The target is a bacterial protein containing a fluoroacetyl-CoA-specific thioesterase-like domain, and the sequence here may cover just one domain. The binder is a 112-residue nanobody.

Target sequence: MREITIGTAHTSTLKVGEGDTAVALGSGDLRVLGTPAMAALMENAALSAIAPLLDETESSVGISLNITHDRATGIGDSVSATAVVTAVEGRRIDFEISASDSSGTRIGGGTHARFVVNVEKFMSKIEK

Starting nanobody: EVQLVESGGGLVQAGGSLRLSCVASGINVEYNDMAWYRQPPGNERDWVATIYLFIINYADSVKGRFTVSRDNAKNTLYLQMNSLEPEDTATYYCWDDDNKIWGQGTLVTVSS

Predicted structure:
């Protein structure tokens, strides 16, 4: 693991399709951006922010995700999620995360934590 | 300096319960790869349970009877032992795999 500094950031983007809707994901019955899809994009932004700083034998796993989904977004609109490193404690990395629609309006946000792991060690503990 | 101090061992009748504690210093039990081992009299140390992040594994001989947990605020690892059998008699050790450090152990004797 190379040095990860506070302020390290990434933005991931998604154009809302049928597969990203609450009805498609089973998290609701309307054809709007599902909260799980917004959460996944936010987590992807955090993952992507630190991935270049990890060794080939390393990955990161999410250990908490605390968000609100504040505004609905329709099919065909684009959503951007940004993750910014706010703290580093050993292999624990804390993030502030947010999402916005194509107009720049915030649609959700919160906090996220990831833990950097050795892939082989982590997978061996799952045992299958 | 990393130290692990076990306590809570003693004499208990078969079918009884005990809770062992492992107080850690110099590490963070929330993040480290932590384990319980036991050494029956005259035998080698046997693995009992591992806790690493949100992954917990148990030896087949203790599944359903023993539960590992931790209290991160107290930096303490626990082993709750229920339905104890005479075959559970051993010195129980806390292990930090990241630093390769053993505790001093706590003796559990299960009488029939």
């Amino acid at each position: 693991m190379r040095e990860i500094t506070i302020g390290t950031a990434h933005t991931s983007t998604l154009k809302v399709g049928e597969g990203d809707t609450a009805v498609a994901l089973g998290s609701g019955d309307l054809r709007v951006l599902g909260t799980p899809a917004m959460a996944a994009l936010m987590e992807n932004a955090a993952l992507s922010a630190i991935a270049p700083l990890l060794d080939e034998t390393e990955s990161s796993v999410g250990i908490s995700l605390n968000i609100t989904h504040d505004r609905a977004t329709g099919i065909g609109d684009s959503v951007s999620a940004t993750a910014v490193v706010t703290a580093v404690e050993g292999r624990r990395i804390d993030f502030e995360i947010s999402a916005s629609d194509s107009s720049g309006t915030r649609i959700g946000g919160g906090t996220h934590a990831r833990f950097v792991v050795n892939v082989e060690k982590f997978m061996s503990k799952i045992e299958k | 300096e990393v130290q692990l101090v076990e306590s809570g061992g003693g004499l208990v009748q078969a079918g009884g319960s005990l809770r062992l504690s492992c107080v850690a210093s110099g590490i963070n039990v929330e993040y480290n790869d932590m384990a319980w081992y036991r050494q029956p009299p005259g035998n080698e140390r046997d693995w009992v349970a591992t806790i690493y992040l949100f992954i917990i594994n148990y030896a087949d001989s203790v599944k359903g009877r023993f539960t590992v947990s931790r209290d991160n605020a107290k930096n303490t690892l626990y082993l709750q032992m229920n339905s104890l059998e005479p075959e559970d008699t051993a010195t129980y050790y806390c292990w930090d795999d990241d630093n390769k450090i053993w505790g001093q152990g706590t003796l559990v004797t299960v009488s029939s």

Residues are numbered sequentially along each chain, without an antibody numbering scheme. The site on the target spans a helical stretch (Lys121, Phe122, Lys125, Ile126), strand residues (Val61, Gly62, Ile63, Glu89, Arg92, Phe115, Val117) and the loop residues Arg91 and Lys128. All three of the nanobody's binding loops, CDR1 to CDR3, reach it.

Every structure and every effect on binding here is a computer prediction, not a measurement. Each round makes one or more substitutions in the reference, the best nanobody so far, and is judged against it.

## Round 1: Position 54

Problem: What does tyrosine in place of Phe54, in CDR2, do?

Solution: It is predicted to boost binding, and Tyr54 enters the reference. Both rings rest against the target's Phe122, so the contacts do not explain the gain. Tyrosine's hydroxyl may suit a partly exposed position.

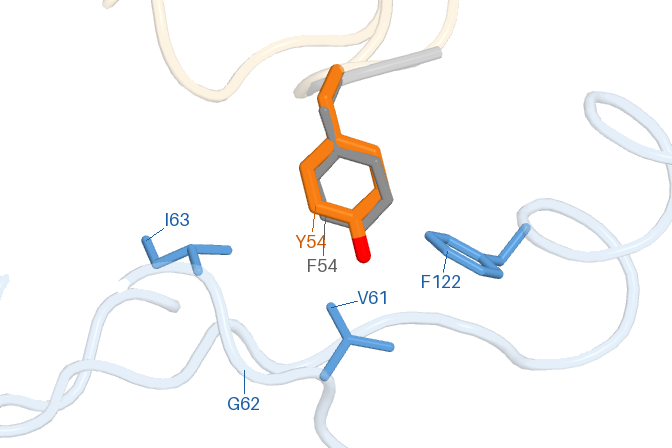
Tyrosine in place of Phe54 near target Ile63 and Phe122, with the old side chain gray, the new one orange and target residues blue. In every panel, a dashed line is a polar contact in that particular model; some don't hold up in repeat predictions, and the text doesn't count them.

## Round 2: Positions 52 and 97

Problem: How does the nanobody fare with tryptophan in place of Tyr52 in CDR2 and glutamate in place of Asp97 in CDR3?

Solution: The pair is predicted to boost binding, and both carry forward. Tyr52 lies against the target's Phe122 and Lys125, while the larger Trp52 also covers Val117 and Lys121. Glu97 gives up the aspartate's salt bridge to Lys121 and finds no lasting partner. Wider packing plausibly outweighs that loss, though neither substitution is tested alone.

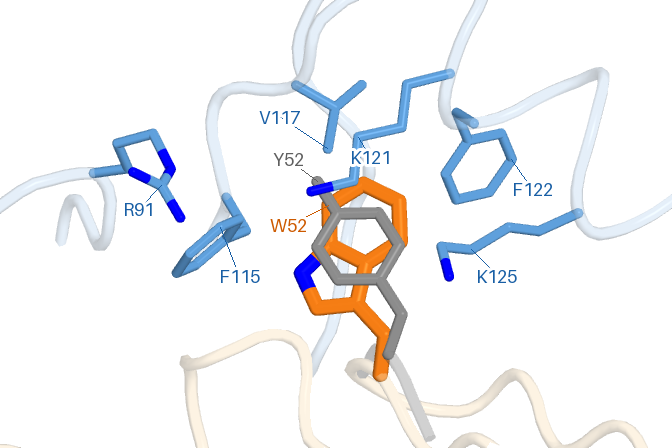
Tryptophan in place of Tyr52, with target Val117, Lys121, Phe122 and Lys125.

## Round 3: Position 50

Problem: What follows from aspartate in place of Thr50, in CDR2?

Solution: The prediction is a boost to binding, so Asp50 joins the reference. Threonine only grazes the target's Lys125, whereas aspartate forms salt bridges with Lys125 and Lys128. The nanobody's Asn57 also settles against Lys128. A negative charge appears well matched to these positive lysines.

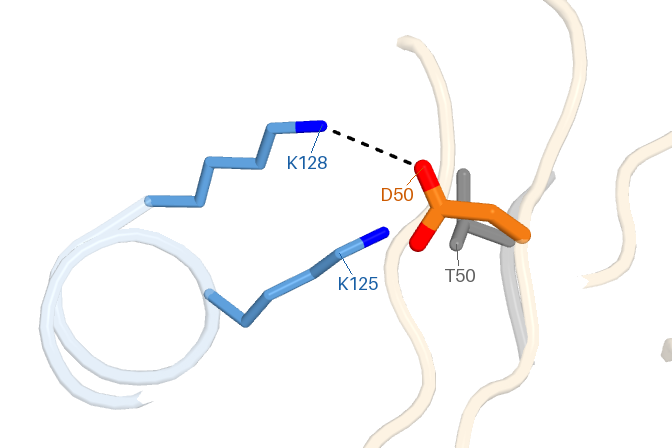
Aspartate in place of Thr50, with target Lys125 and Lys128.

## Round 4: Positions 33 and 50

Problem: What about glutamate in place of Asp33 in CDR1, together with proline in place of Asp50?

Solution: This is predicted to diminish binding sharply, and the reference stands. Glu33 keeps the salt bridges to target Lys121 and Lys125 but no longer packs against Lys121. Uncharged Pro50 loses hold of Lys125 and Lys128. The nanobody's Tyr31 also leaves Glu89, and its Asp98 leaves Lys121. The missing charge is a likely cause, but either substitution could contribute.

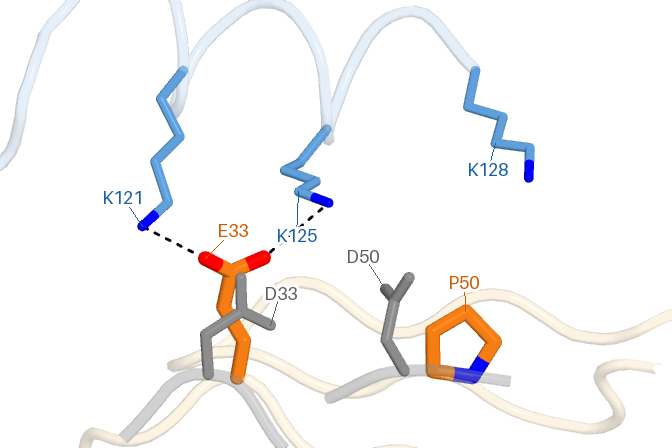
Glutamate in place of Asp33 and proline in place of Asp50, with target Lys121, Lys125 and Lys128.

## Round 5: Position 57

Problem: How does aspartate in place of Asn57, in CDR2, play out?

Solution: It is predicted to diminish binding and is dropped. Asparagine hydrogen-bonds to the backbone of target Lys125, probably through an amide donor that aspartate lacks. Asp57 still packs against Lys128 and gains a salt bridge to it, but the nanobody's Asp50 loses its own. The new charge seems merely to compete for that lysine.

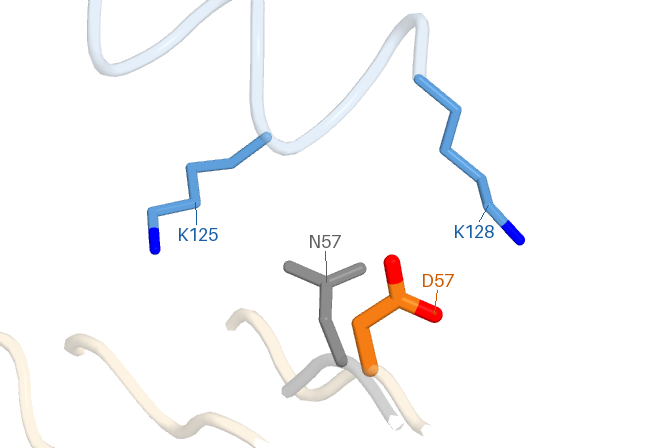
Aspartate in place of Asn57, with target Lys125 and Lys128.

## Round 6: Positions 30 and 52

Problem: What happens with glycine in place of Glu30 in CDR1 and leucine in place of Trp52?

Solution: Predicted binding is greatly diminished, and neither is kept. Gly30 loses the salt bridge to target Arg92 and only brushes Phe115. Leu52 keeps Val117 and Lys121 but trades Phe122 and Lys125 for Arg91 and Phe115. The whole nanobody shifts, rearranging the contacts of its Tyr31, Asp33 and Asp50. Either original side chain may help fix its orientation.

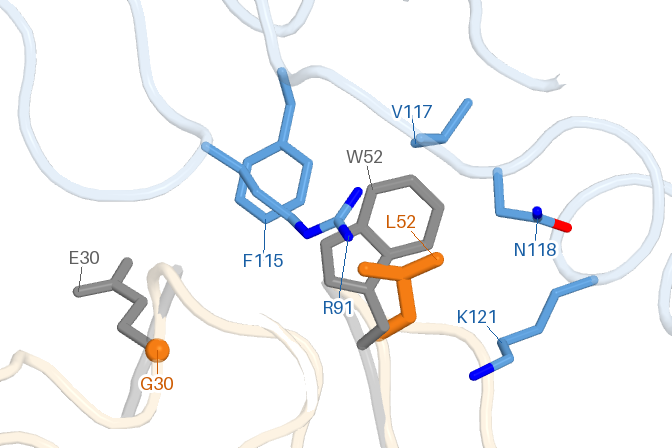
Leucine in place of Trp52 and glycine in place of Glu30, with the old binder overlaid on the new pose near target Arg91, Phe115, Val117 and Lys121.

## Round 7: Position 31

Problem: What is the effect of leucine in place of Tyr31, in CDR1?

Solution: Predicted binding is about level, so Tyr31 stays. Leucine packs against the same target residues, Glu89, Arg92 and Phe115, without tyrosine's hydrogen bond to Glu89. The nanobody's Asn28 now bonds to Glu89 and its Trp52 reaches Phe115, which may compensate.

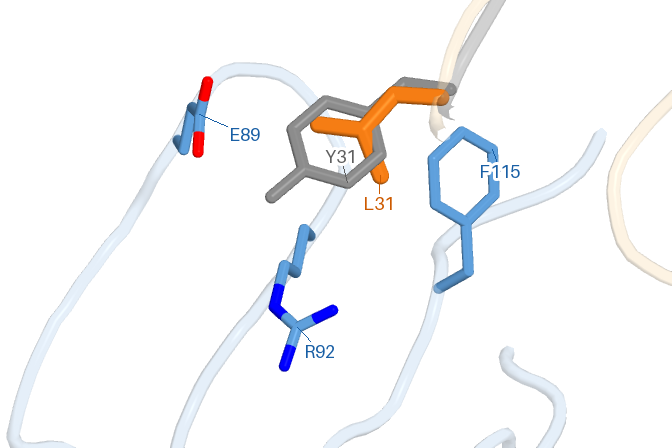
Leucine in place of Tyr31, with target Glu89, Arg92 and Phe115.

## Round 8: Positions 53 and 54

Problem: Where do asparagine in place of Leu53 and isoleucine in place of Tyr54, both in CDR2, lead?

Solution: Together they are predicted to diminish binding severely, and both are discarded. Asn53 still meets the target's Phe115, but puts a polar amide against that nonpolar ring. Tyr54 in the current reference spans Ile63 and Phe122, while Ile54 reaches only Ile63. Both changes plausibly weaken hydrophobic packing, even though the nanobody's Trp52 picks up Phe115.

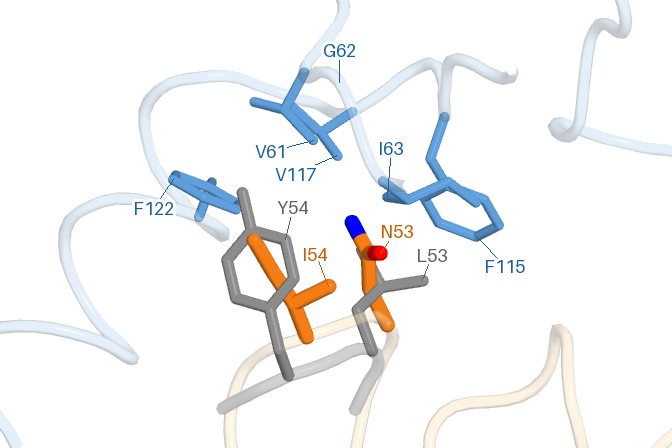
Asparagine in place of Leu53 and isoleucine in place of Tyr54, with target Ile63, Phe115 and Phe122.

## Round 9: Position 55

Problem: Does valine in place of Ile55, in CDR2, make a difference?

Solution: Valine is predicted to diminish binding, so isoleucine remains. Both touch the target's Phe122, Lys125 and Ile126, and no lost partner explains the result. With one carbon fewer, valine may fill the space less snugly.

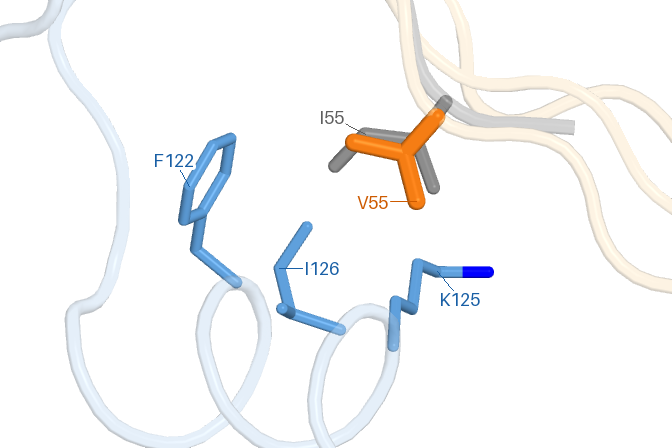
Valine in place of Ile55, with target Phe122, Lys125 and Ile126.

## Round 10: Positions 53 and 98

Problem: What comes of phenylalanine in place of Leu53, plus proline in place of Asp98 in CDR3?

Solution: The combination is predicted to diminish binding heavily and is set aside. Phe53 adds target Val117 to leucine's contact with Phe115, but Pro98 forfeits the salt bridges to Arg91 and Lys121. In CDR1, Glu30 parts from Arg92, and Tyr31 leaves Glu89 while gaining a hydrogen bond to Arg92. This round cannot separate added bulk from lost charge.

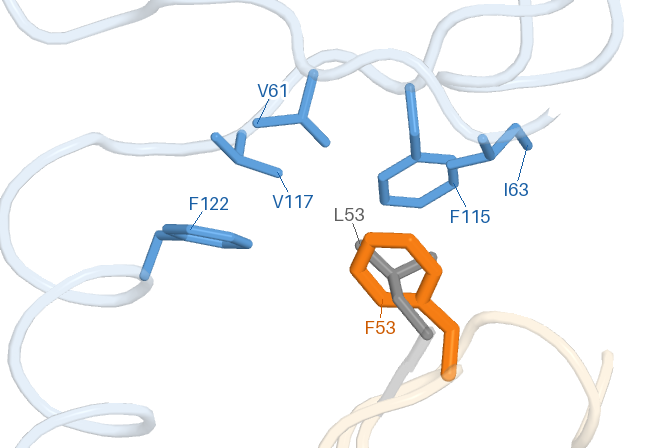
Phenylalanine in place of Leu53, with target Phe115 and Val117.

## Round 11: Position 54

Problem: How does the interface respond to glycine in place of Tyr54?

Solution: Binding is predicted to be much diminished, and Tyr54 is retained. With no side chain, glycine loses the packing against target Ile63 and Phe122. Covering that hydrophobic patch appears to matter a great deal, though added loop flexibility may also contribute.

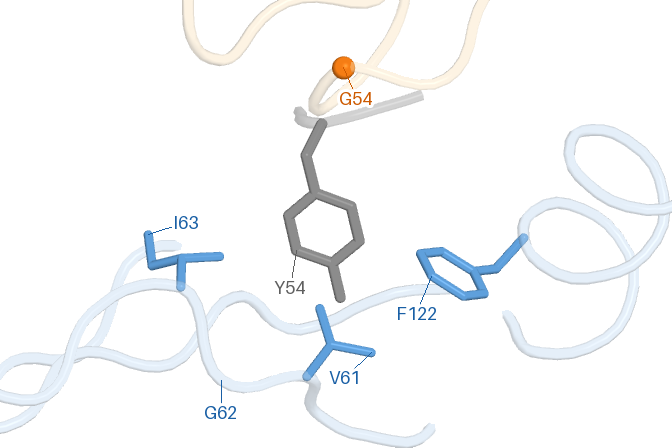
Glycine in place of Tyr54, with target Ile63 and Phe122.

## Round 12: Position 57

Problem: What does leucine in place of Asn57 bring?

Solution: It is predicted to diminish binding steeply, leaving the reference as it is. Leucine lies against target Lys125 and Lys128 but its side chain cannot hydrogen-bond to the Lys125 backbone. The nanobody's Asp50 also loses Lys128. The same losses come with aspartate here, suggesting that asparagine supports this polar network.

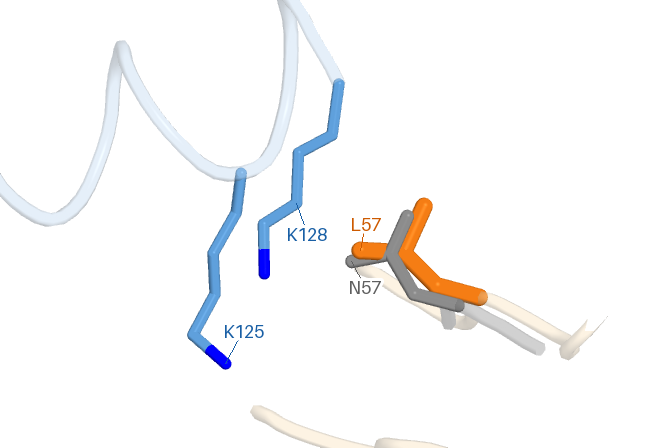
Leucine in place of Asn57, with target Lys125 and Lys128.

## Round 13: Position 53

Problem: How does methionine in place of Leu53 compare?

Solution: Methionine is predicted to diminish binding and is not adopted. Its longer chain keeps target Phe115 and reaches Val117, but the nanobody's Glu30 loses its salt bridge to Arg92. Extra reach here may disturb the fit elsewhere.

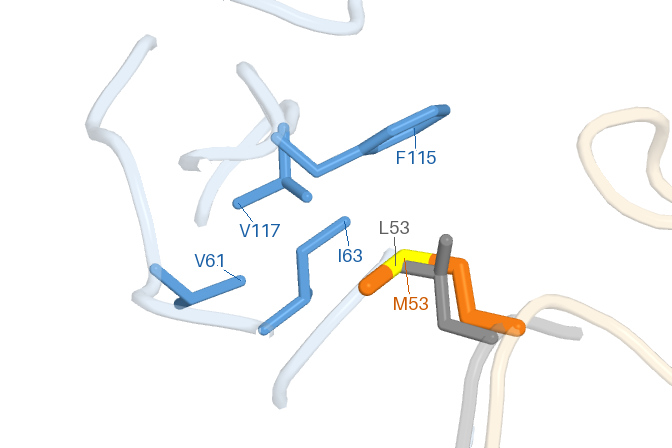
Methionine in place of Leu53, with target Phe115 and Val117.

## Round 14: Position 53

Problem: What does phenylalanine in place of Leu53 do on its own?

Solution: Alone, it is predicted to diminish binding greatly, so Leu53 stays. The ring again adds target Val117 to Phe115, while the nanobody's Asp50 and Asn57 both lose Lys128. Its bulk may nudge CDR2 out of position. The large drop in round 10 therefore need not depend on the proline.

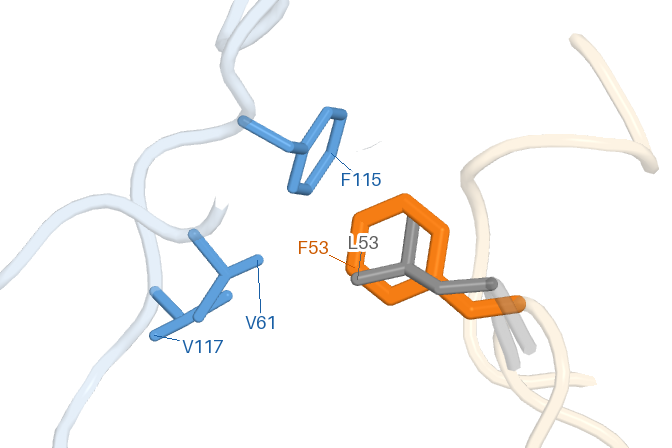
Phenylalanine in place of Leu53, with target Val61, Phe115 and Val117.

## Round 15: Position 98

Problem: What results from alanine in place of Asp98?

Solution: Alanine is predicted to diminish binding, and the aspartate is kept. The salt bridges to target Arg91 and Lys121 vanish, with nothing to replace them. As the other contacts hold, the lost charge is the likely reason.

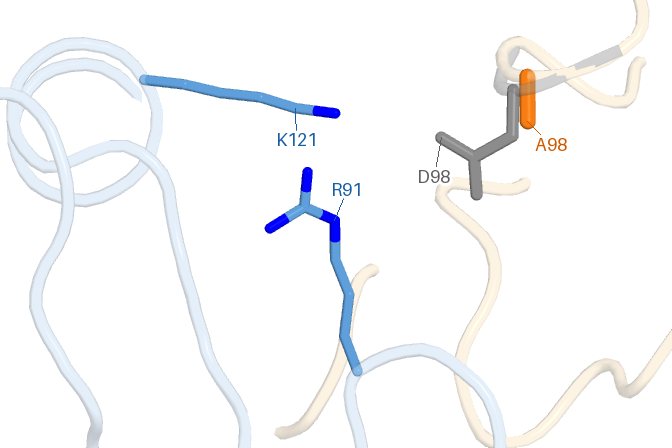
Alanine in place of Asp98, with target Arg91 and Lys121.

## Round 16: Position 53

Problem: And tyrosine in place of Leu53?

Solution: Predicted binding is sharply diminished, and the reference holds. Tyr53 keeps target Phe115 and adds Ile63. Elsewhere on the nanobody, Glu30 loses Arg92, Asp50 loses Lys128 and Tyr54 comes off Phe122. As with methionine and phenylalanine, a local gain seems to cost contacts across the interface.

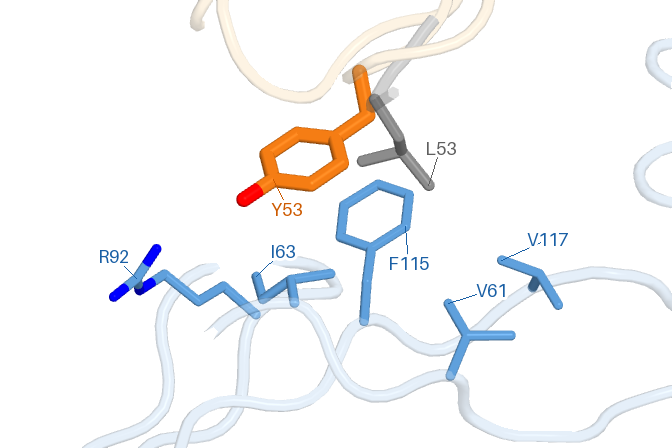
Tyrosine in place of Leu53, with target Ile63, Arg92 and Phe115.

## Round 17: Positions 54 and 57

Problem: How do tryptophan in place of Tyr54 and tyrosine in place of Asn57 work together?

Solution: They are predicted to diminish binding by a wide margin, and neither carries forward. Trp54 adds target Val61 to Ile63 and Phe122. Tyr57 keeps asparagine's contacts, adds a hydrogen bond to the Ile126 backbone and packs against Lys125 and Ile126. These richer contacts do not explain the drop, though the larger rings might strain the loop.

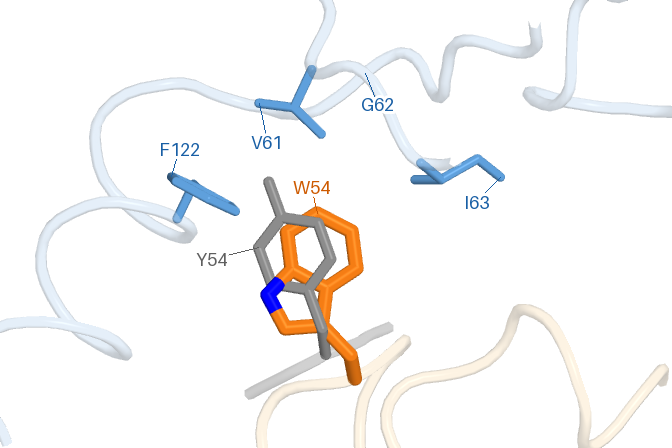
Tryptophan in place of Tyr54, with target Val61, Ile63 and Phe122.

## Round 18: Position 31

Problem: What changes with phenylalanine in place of Tyr31?

Solution: Binding is predicted to be essentially unchanged, and the reference keeps tyrosine. The ring still rests on target Glu89, Arg92 and Phe115, losing only the hydrogen bond to Glu89. Taken with the leucine result, this suggests that the hydroxyl adds little.

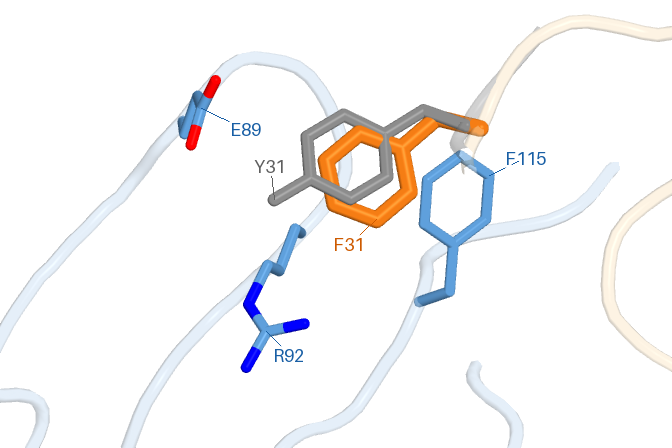
Phenylalanine in place of Tyr31, with target Glu89, Arg92 and Phe115.

## Round 19: Position 50

Problem: What is the outcome of leucine in place of Asp50?

Solution: A large fall in binding is predicted, so Asp50 remains. Leucine only skims target Lys125, losing the salt bridges to it and to Lys128, and the nanobody's Tyr31 loses its hydrogen bond to Glu89. Leucine is close to aspartate in size, which points to charge as the key property.

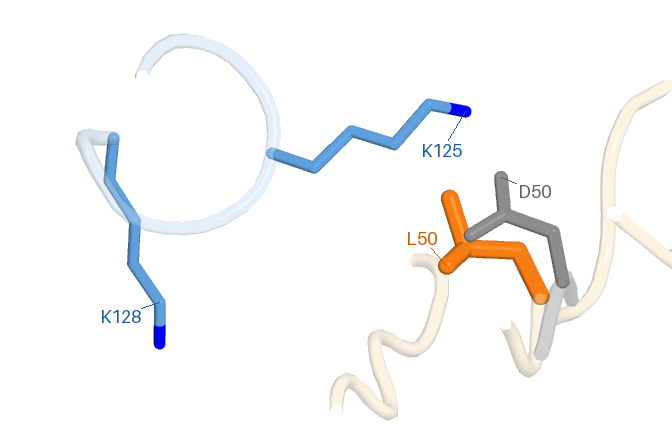
Leucine in place of Asp50, with target Lys125 and Lys128.

## The final design

The best design is the reference from round 3, carrying Asp50, Trp52, Tyr54 and Glu97. It is predicted to bind far better than the starting nanobody, and its interface is modelled with confidence.

Final nanobody: EVQLVESGGGLVQAGGSLRLSCVASGINVEYNDMAWYRQPPGNERDWVADIWLYIINYADSVKGRFTVSRDNAKNTLYLQMNSLEPEDTATYYCWDEDNKIWGQGTLVTVSS

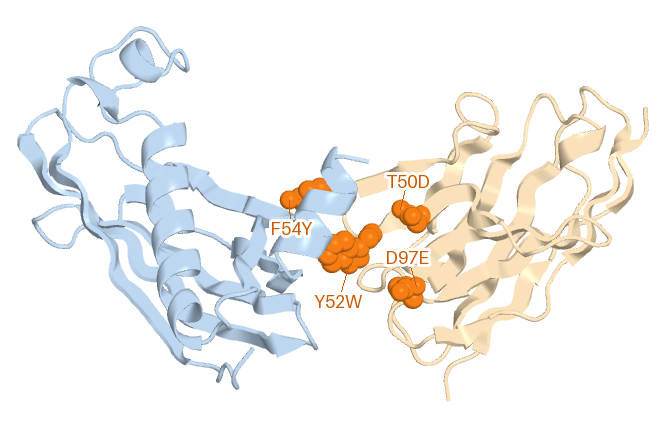
The whole final complex, with the target pale blue, the binder pale orange and side chains that differ from the start as orange spheres.

## What this target wants

The predictions favor a hydrophobic CDR2 core bordered by acidic residues. In the core, the nanobody's Trp52 covers target Val117, Lys121, Phe122 and Lys125, although its benefit is never isolated. Position 53 favors leucine against Phe115, position 54 tyrosine across Ile63 and Phe122, and position 55 isoleucine against Phe122, Lys125 and Ile126.

Around the core, the clearest support is for aspartate at position 50, facing target Lys125 and Lys128, and at position 98, facing Arg91 and Lys121. The nanobody's Glu30 and Asp33 also pair with positive residues, but are only changed alongside other positions. Position 57 favors neutral asparagine, bonded to the Lys125 backbone. Position 31 accepts tyrosine, phenylalanine or leucine about equally.

The predictions argue against longer or aromatic side chains at 53, trimming 54 or 55, removing the charge at 50 or 98, and aspartate or leucine at 57. Extra contacts alone are a poor guide here, since they often come at the expense of existing ones.